The target was an acyl carrier protein from Actinomycetes.

Target sequence: MPVESRDTVVKEVTRYIQDELLNGDRSAGLTTGTPLLGWGILNSIDTARLVGFIRERFGVRVPPGHIVEKHFKNIECIADLVVALSEAGARTEPARGET

Starting binder sequence: SNLDDKKSKEFLLRMFDELEEILDADLPDEELSEKVSNAASRIHKRDLKNKKFREIAFRLIVVILAYAPEDKQAVKDAIASLRKIANAD

This is the structural model for those sequences.
């Protein structure tokens, strides 16, 4: 999969949050700097859904150790994470079982 | 308080043990997903006053919901890491 531009990632993540997590409700005025965790837009369950979306849309597997506030606090930080992982070659198809 | 922290730690340690048992049971994907969802709900409902334990709970819920059916070993590795954090002073 080609590495998506940061702008594309920002647009796609914004659309997902707006459409799927906020159910199309635009009254909150979501911006890329909106504190997602601080405002309760991302609880743990919705964050798991977002991680799944990132994997399916961008081919990026977010390591469990990266599921932390600094990466998920707003859309800008999420986009930075996705781009960084894409450039490092993170994929959705990890080697199953290193037995 | 120290009592609240002790209870929160004990709760999380029990949840780690329960989740490892669920993962080791080799359940069909549908049953695994149900048990993981039930565990996530119980963790989500727990009022954890200490920020460290709230962050552990948050990451635990995300990891088990996002990865449990597809990559049990990654979830077990994450639980091991979170257990170390929960036990650290």
């Amino acid at each position: 999969m080609p590495v998506e531009s940061r702008d594309t990632v920002v647009k796609e993540v914004t659309r997902y949050i707006q459409d799927e997590l906020l159910n199309g409700d635009r009254s909150a005025g979501l911006t890329t700097g909106t504190p997602l965790l601080g405002w309760g837009i991302l609880n743990s369950i919705d964050t798991a859904r977002l991680v799944g979306f990132i994997r399916e849309r961008f081919g990026v597997r977010v390591p469990p150790g990266h599921i932390v506030e600094k990466h998920f606090k707003n859309i800008e930080c999420i986009a930075d994470l996705v781009v960084a992982l894409s450039e490092a070659g993170a994929r959705t198809e990890p080697a199953r079982g290193e037995t | 308080s120290n009592l609240d922290d002790k209870k929160s730690k004990e709760f999380l340690l029990r949840m780690f043990d329960e989740l490892e048992e669920i993962l080791d049971a080799d359940l069909p994907d549908e049953e695994l997903s149900e048990k993981v969802s039930n565990a996530a709900s119980r963790i989500h409902k727990r009022d954890l006053k200490n920020k460290k334990f709230r962050e552990i709970a948050f990451r635990l819920i995300v990891v088990i919901l996002a990865y449990a059916p597809e990559d049990k070993q990654a979830v077990k590795d994450a639980i091991a890491s979170l257990r170390k954090i929960a036990n650290a002073d």

Every structure and every change in binding described here was computed, and none was measured.

## Round 1: His44Asp/Ile61Val

In the starting design, which served as the first reference, the binder's His44 on helix 2 only grazed the target's Ser44, while Ile61 on helix 3 rested against that same serine. The predicted effect of His44Asp/Ile61Val was favorable for binding, and the pair was carried forward.

Asp44 formed a hydrogen bond to the target's Ser44, and the smaller Val61 kept the existing contact. A carboxylate is a good acceptor for a serine hydroxyl, which may explain the gain, although the substitutions were not tested separately.

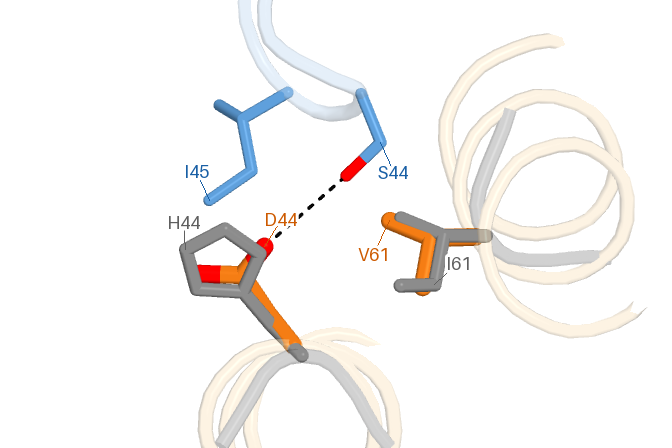
His44Asp/Ile61Val beside the target's Ser44 and Ile45, with old side chains in gray, new ones in orange and target residues in blue. These views use one predicted model apiece and draw its polar contacts as dashes; the text follows the consensus of the predictions, so the two can differ.

## Round 2: Phe58His/Leu65Lys

On helix 3, the binder's Phe58 lay against the target's Leu37, Asn43, Ser44 and Thr47, and Leu65 against its Ile45 and Ala48. With Phe58His/Leu65Lys, the binder was predicted to grip the target far worse, so the reference stood.

His58 hydrogen-bonded to the target's Ser44 but gave up the rest of the phenylalanine's footprint, and Lys65 brought a charge to the nonpolar Ile45 and Ala48. The binder's Asp44 also lost its hydrogen bond, and Glu70 its salt bridge to the target's Arg55. One new polar contact probably could not repay so much disruption.

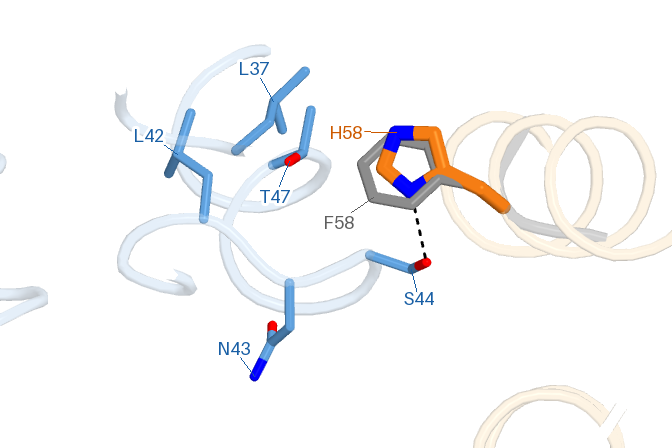
Phe58His with the target's Leu37, Leu42, Asn43, Ser44 and Thr47.

## Round 3: Ala74Ile

The binder's Ala74, on helix 4, hardly reached the target's Arg61. Modelled binding under Ala74Ile was improved, and this variant became the reference.

Ile74 settled against the target's Arg61 and Pro64. A proline ring and the stem of an arginine both offer hydrocarbon surface, and the larger side chain likely covered what alanine had left exposed.

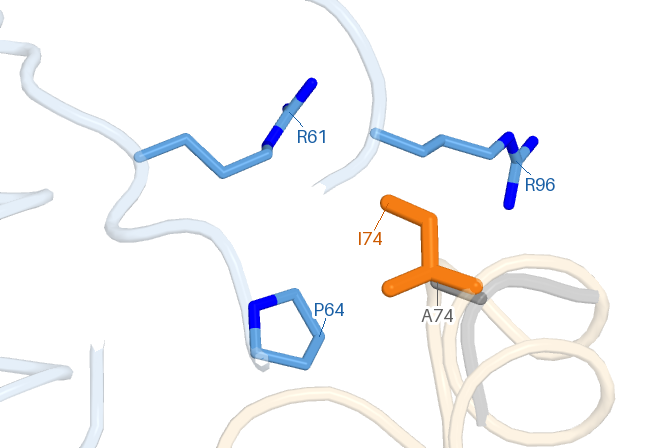
Ala74Ile with the target's Arg61, Pro64 and Arg96.

## Round 4: Glu21Ala/Ile85Lys

Neither the binder's Glu21 on helix 1 nor its Ile85 on helix 4 had lasting contact with the target. Glu21Ala/Ile85Lys was predicted to be neutral for binding and was not kept.

The new residues stayed out of the interface too, which presumably explains why changing their charges mattered so little.

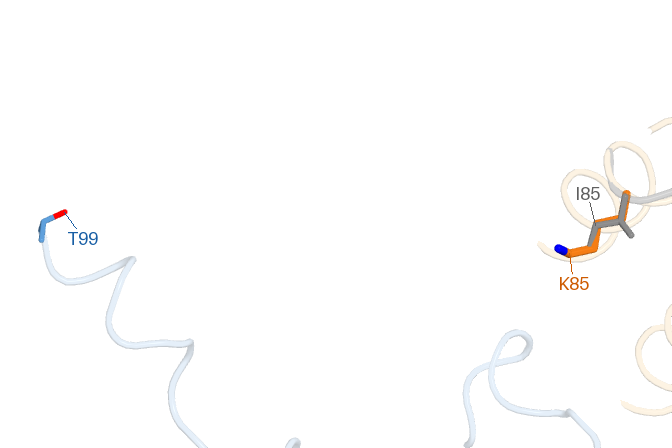
Ile85Lys with the target's Thr99.

## Round 5: Ser41Lys

The binder's Ser41, on helix 2, had no consistent partner on the target. The computed effect of Ser41Lys was neutral for binding, and the reference was unchanged.

Despite its length, the lysine found no partner either and probably remained in solvent.

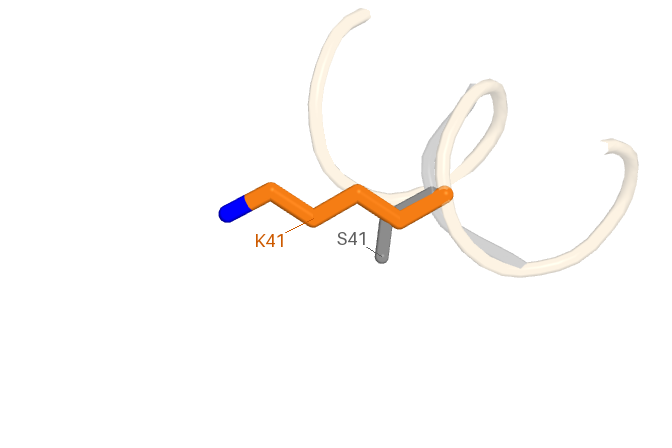
Ser41Lys, with no target residue near enough to be drawn.

## Round 6: Arg59Ser/Ala66Asn

On helix 3, the binder's Arg59 leaned on the target's Ile67. Ala66 touched the target's Val51 and, through its own backbone, hydrogen-bonded to Arg55. With Arg59Ser/Ala66Asn, the binder was expected to grip the target better, and both substitutions entered the reference.

Ser59 hydrogen-bonded to the backbone of the target's Ile67, and Asn66 to that of Ala48 while still touching Val51. The binder's Asp44 gained hydrogen bonds to the target's Asn43 and Ser44 backbone. Some packing was lost, including that of the binder's Phe58 on the target's Asn43. Short polar side chains reaching the target's main chain plausibly secured the helix, but neither substitution could be credited alone.

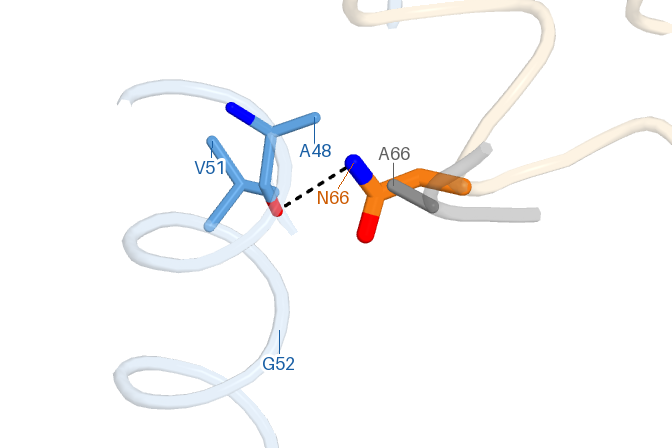
Ala66Asn with the target's Ala48, Val51 and Gly52.

## Round 7: Ala40Gln/Glu70Ile

The binder's Ala40, on helix 2, brushed the target's Ile45, and Glu70, on helix 3, formed salt bridges with the target's Arg55 and Arg61. Predicted binding under Ala40Gln/Glu70Ile was severely impaired, and the pair was dropped.

Gln40 made fuller contact with Ile45, but Ile70 scarcely met the arginines. The binder's Asp44 lost its bonds to the target's Asn43 and Ser44 backbone, although Asn66 gained one to Arg55. Removing an acid beside positive charges was a plausible cost, as was disturbing helix 2, and the pair could not distinguish them.

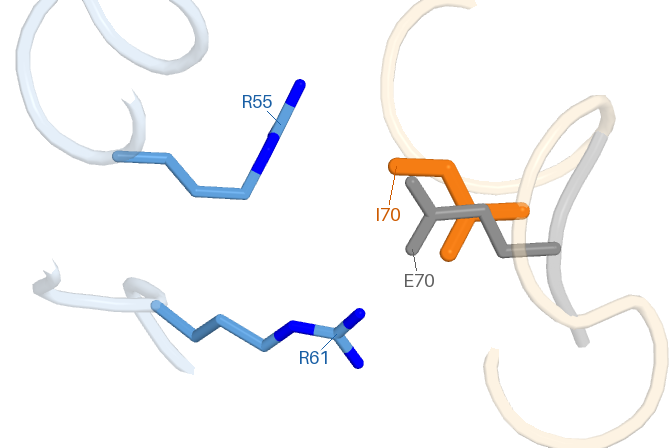
Glu70Ile with the target's Arg55 and Arg61.

## Round 8: Val63Ala/Tyr67Arg

The binder's Val63, on helix 3, contacted the target's Pro64 and Ile67. One turn along, Tyr67 lay against the target's Arg61 and Pro64 and hydrogen-bonded to its Val62 backbone. Val63Ala/Tyr67Arg was predicted to be strongly unfavorable for binding and was set aside.

The variant had no reliable modelled position on the target, so its contacts could not be read. Less hydrophobic bulk, or a positive charge near the target's Arg61, might have been responsible.

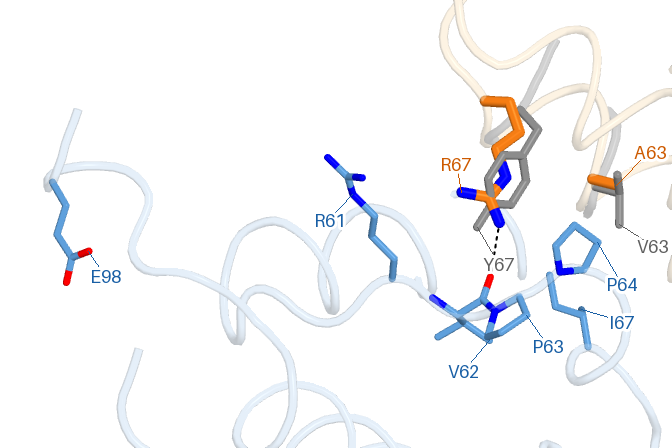
Val63Ala/Tyr67Arg with the target's Arg61, Val62, Pro63, Pro64, Ile67 and Glu98.

## Round 9: Leu65Tyr/Ile74Gln

The binder's Leu65 covered the target's Ile45 and Ala48, and Ile74 sat on its Pro64. The modelled effect of Leu65Tyr/Ile74Gln was highly unfavorable for binding, so the reference remained.

Tyr65 kept the leucine's partners, while Gln74 exchanged Pro64 for a hydrogen bond to the target's Arg61. The binder shifted, and its Asp44 lost the bonds to the target's Asn43 and Ser44 backbone. The bulky ring may have displaced the helix, or the glutamine may have suited a nonpolar site poorly.

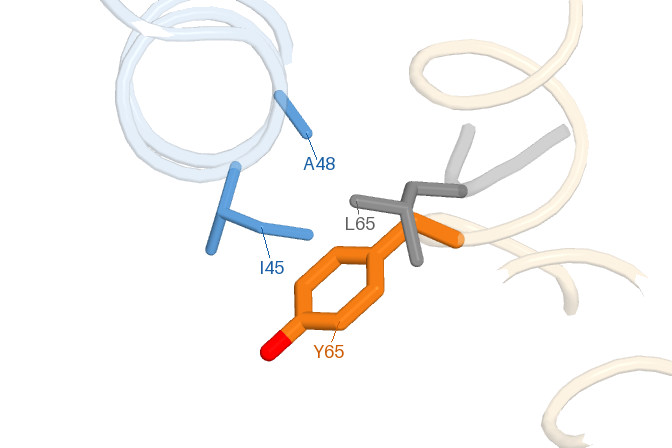
Leu65Tyr with the target's Ile45 and Ala48.

## Round 10: Ile64Ala

The binder's Ile64 lay on helix 3, among interface residues, without itself holding the target. With Ile64Ala, the binder was computed to grip the target much worse, and isoleucine was retained.

Ala64 made no contact either, yet the binder's Asp44 lost its bonds to the target's Asn43 and Ser44 backbone, while Phe58 regained contact with Asn43. The effect seemed indirect: Ile64 may have braced the binder's helices in the arrangement that the interface required.

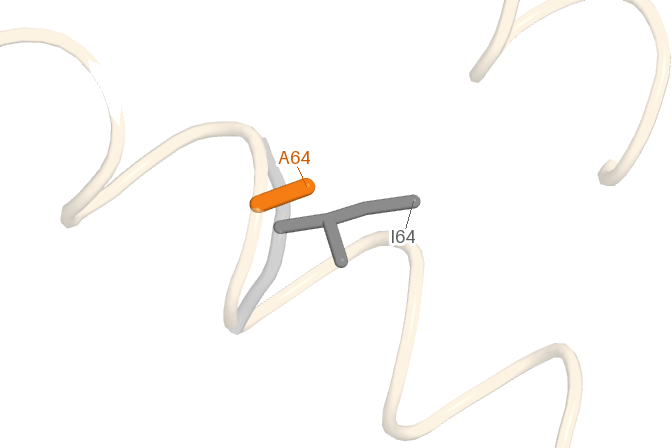
Ile64Ala, with no target residue within drawing range.

## Round 11: Ala40Gly/Ser41Arg

In the current reference, the binder's Ala40 and Ser41 both skimmed the target's Ile45. Binding under Ala40Gly/Ser41Arg was predicted to be preserved, and the pair was not adopted.

Arg41 lay against Ile45, whereas Gly40 and the binder's Val61 lost touch with it. The binder's Glu70 lost its salt bridges, but the neighboring Asp71 paired with the target's Arg61. These exchanges apparently balanced out.

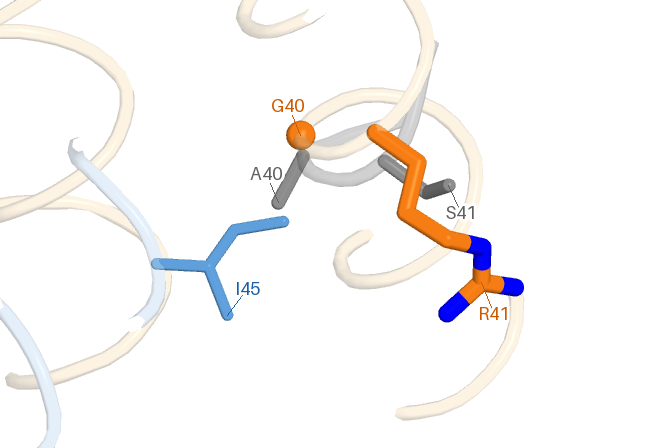
Ala40Gly/Ser41Arg with the target's Ile45.

## Round 12: Val62Trp/Tyr67Met

The binder's Val62, on helix 3, nestled among the target's Ser44, Thr47, Ala48, Val51 and Ile67. The binder's Tyr67 met the target's Arg61, Pro64 and Val62 backbone. Val62Trp/Tyr67Met was computed to be very unfavorable for binding and was discarded.

No dependable bound arrangement emerged. Tryptophan was probably too large for a site that enclosed valine, and methionine lacked the tyrosine's ring and hydroxyl, so either could have contributed.

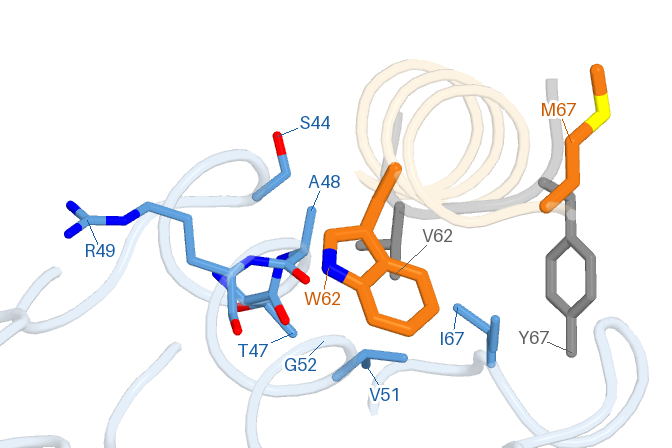
Val62Trp/Tyr67Met laid onto the reference's pose, with the target's Ser44, Thr47, Ala48, Arg49, Val51, Gly52 and Ile67.

## Round 13: Glu70Asp

The binder's Glu70 bridged the target's Arg55 and Arg61. The predicted effect of Glu70Asp was neutral for binding, and glutamate stayed in the reference.

The shorter Asp70 held neither arginine, but the binder's Asp71 took up a salt bridge with Arg61, as in round 11. This suggested that having an acid nearby mattered more than the exact pairing.

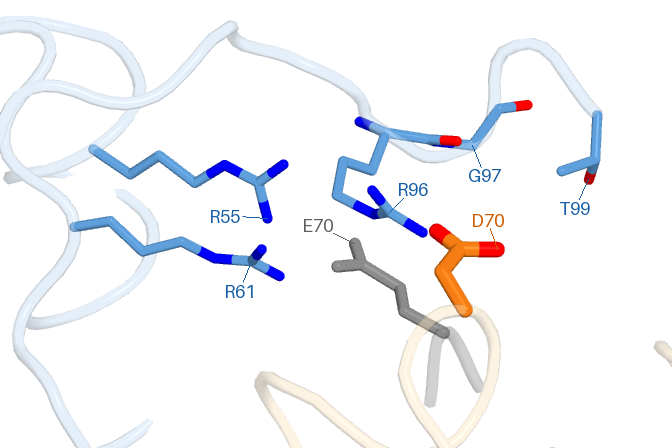
Glu70Asp with the target's Arg55, Arg61, Arg96, Gly97 and Thr99.

## Round 14: Ala78Val

The binder's Ala78, on helix 4, made only glancing contact with the target's Pro64. With Ala78Val, the binder was predicted to grip the target about the same, and the substitution was not carried forward.

Val78 did reach Pro64. The binder's Val63, Tyr67 and Ile74 already surrounded that proline, perhaps leaving little to gain.

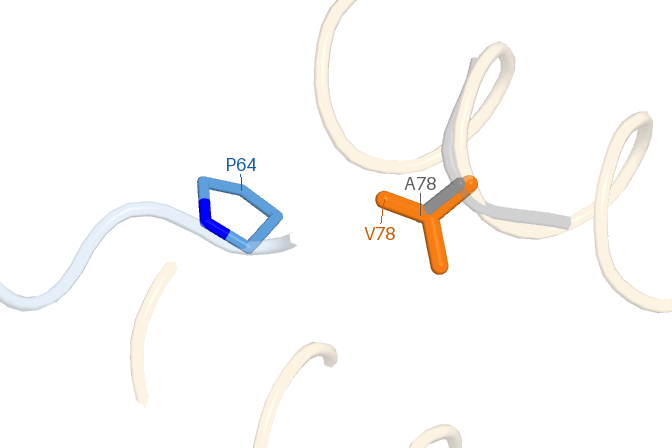
Ala78Val with the target's Pro64.

## Round 15: Ile74Asp

The binder's Ile74 rested on the target's Pro64. Computed binding under Ile74Asp was greatly impaired, and the reference held.

Asp74 still touched Pro64 and formed a salt bridge with the target's Arg61, while the binder's Asp71 paired with both Arg55 and Arg61. However, the binder's Asp44 lost its bonds to the target's Asn43 and Ser44 backbone. Together with rounds 3 and 9, this suggested that position 74 needed hydrophobic bulk, and that new salt bridges could not offset pressing a carboxylate against a proline.

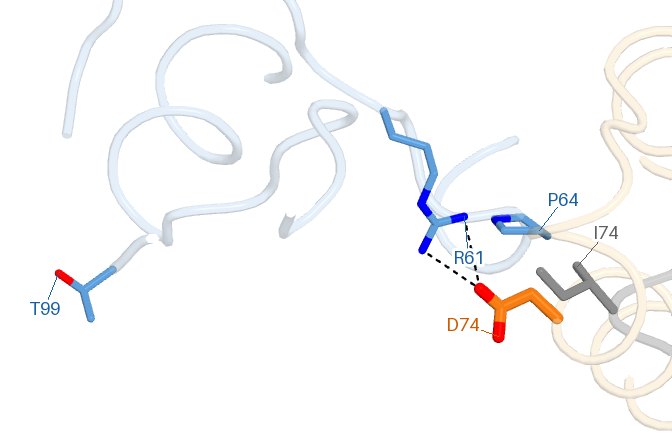
Ile74Asp with the target's Arg61, Pro64 and Thr99.

## Round 16: Tyr67Glu

The binder's Tyr67 spanned the target's Arg61 and Pro64 and hydrogen-bonded to its Val62 backbone. Tyr67Glu was predicted to be unfavorable for binding and was not kept.

Glu67 formed a salt bridge with Arg61 but gave up the tyrosine's contacts. The binder's Glu70 lost its own bridge to that arginine, and Asp44 its hydrogen bond to the target's Asn43. The new ion pair thus seemed merely to replace an old one, at the price of ring packing and a backbone bond.

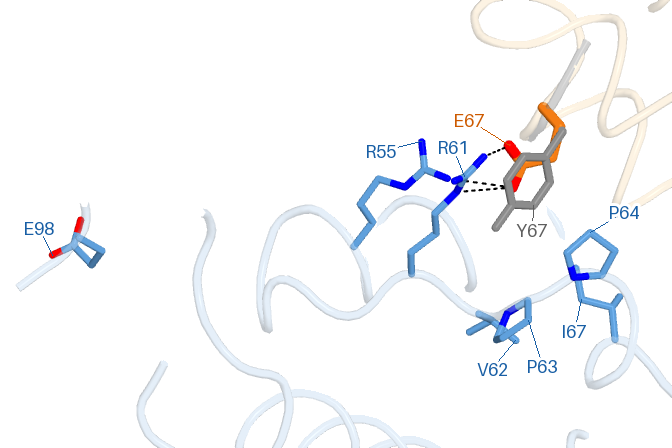
Tyr67Glu with the target's Arg55, Arg61, Val62, Pro63, Pro64, Ile67 and Glu98.

## Round 17: Val63Gln/Ile74Arg

The binder's Val63 and Ile74 both touched the target's Pro64, and Val63 also met its Ile67. The expected effect of Val63Gln/Ile74Arg was strongly unfavorable for binding, leaving the reference in place.

The variant could not be placed on the target with confidence. Both substitutions put polar groups at a hydrophobic patch, and Arg74 may also have been repelled by the target's Arg61.

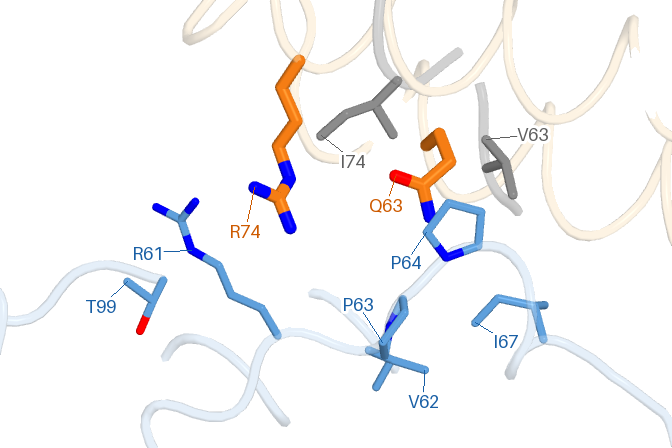
Val63Gln/Ile74Arg with the target's Arg61, Val62, Pro63, Pro64, Ile67 and Thr99.

## The final design

The best design was the reference from round 6, carrying His44Asp/Arg59Ser/Ile61Val/Ala66Asn/Ala74Ile. It was predicted to bind far better than the starting design, with a confidently modelled interface.

Final binder sequence: SNLDDKKSKEFLLRMFDELEEILDADLPDEELSEKVSNAASRIDKRDLKNKKFREIAFSLVVVILNYAPEDKQIVKDAIASLRKIANAD

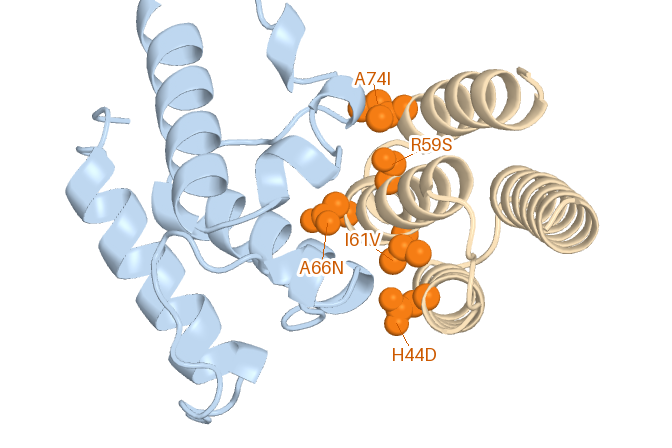
The whole final complex, with the target in pale blue, the binder in pale orange and side chains that differ from the start as orange spheres.

## What the target wants from a binder

The predictions favored a closely fitted hydrophobic face on the binder's helix 3. Phe58 covered the surface from the target's Leu37 to Phe72, a compact Val62 sat among its Thr47, Ala48 and Val51, and Val61 and Leu65 met its Ile45. The target's Pro64 favored nonpolar cover from the binder's Val63, Ile74 and Tyr67, whose side chain also reached the target's backbone. Positions 58, 62, 63 and 65 were changed only in pairs, so their individual requirements were less certain.

Around this face, the predictions favored short hydrogen-bonding side chains: the binder's Asp44 at the target's Asn43 and Ser44, and Ser59 and Asn66 against the target's backbone. An acid at binder position 70 or 71 suited the target's Arg55 and Arg61. The binder's Ile64 was worth keeping even without a target contact, whereas the changes tried at 21, 41, 78 and 85 offered little.

The predictions argued against trading packing at binder positions 67 or 74 for salt bridges and, more tentatively, against much larger side chains at 62 or 65 and positive charges near the target's Arg61. They also warned against loosening the hold of the binder's Asp44 on the target's Asn43 and Ser44, a loss that accompanied many of the setbacks.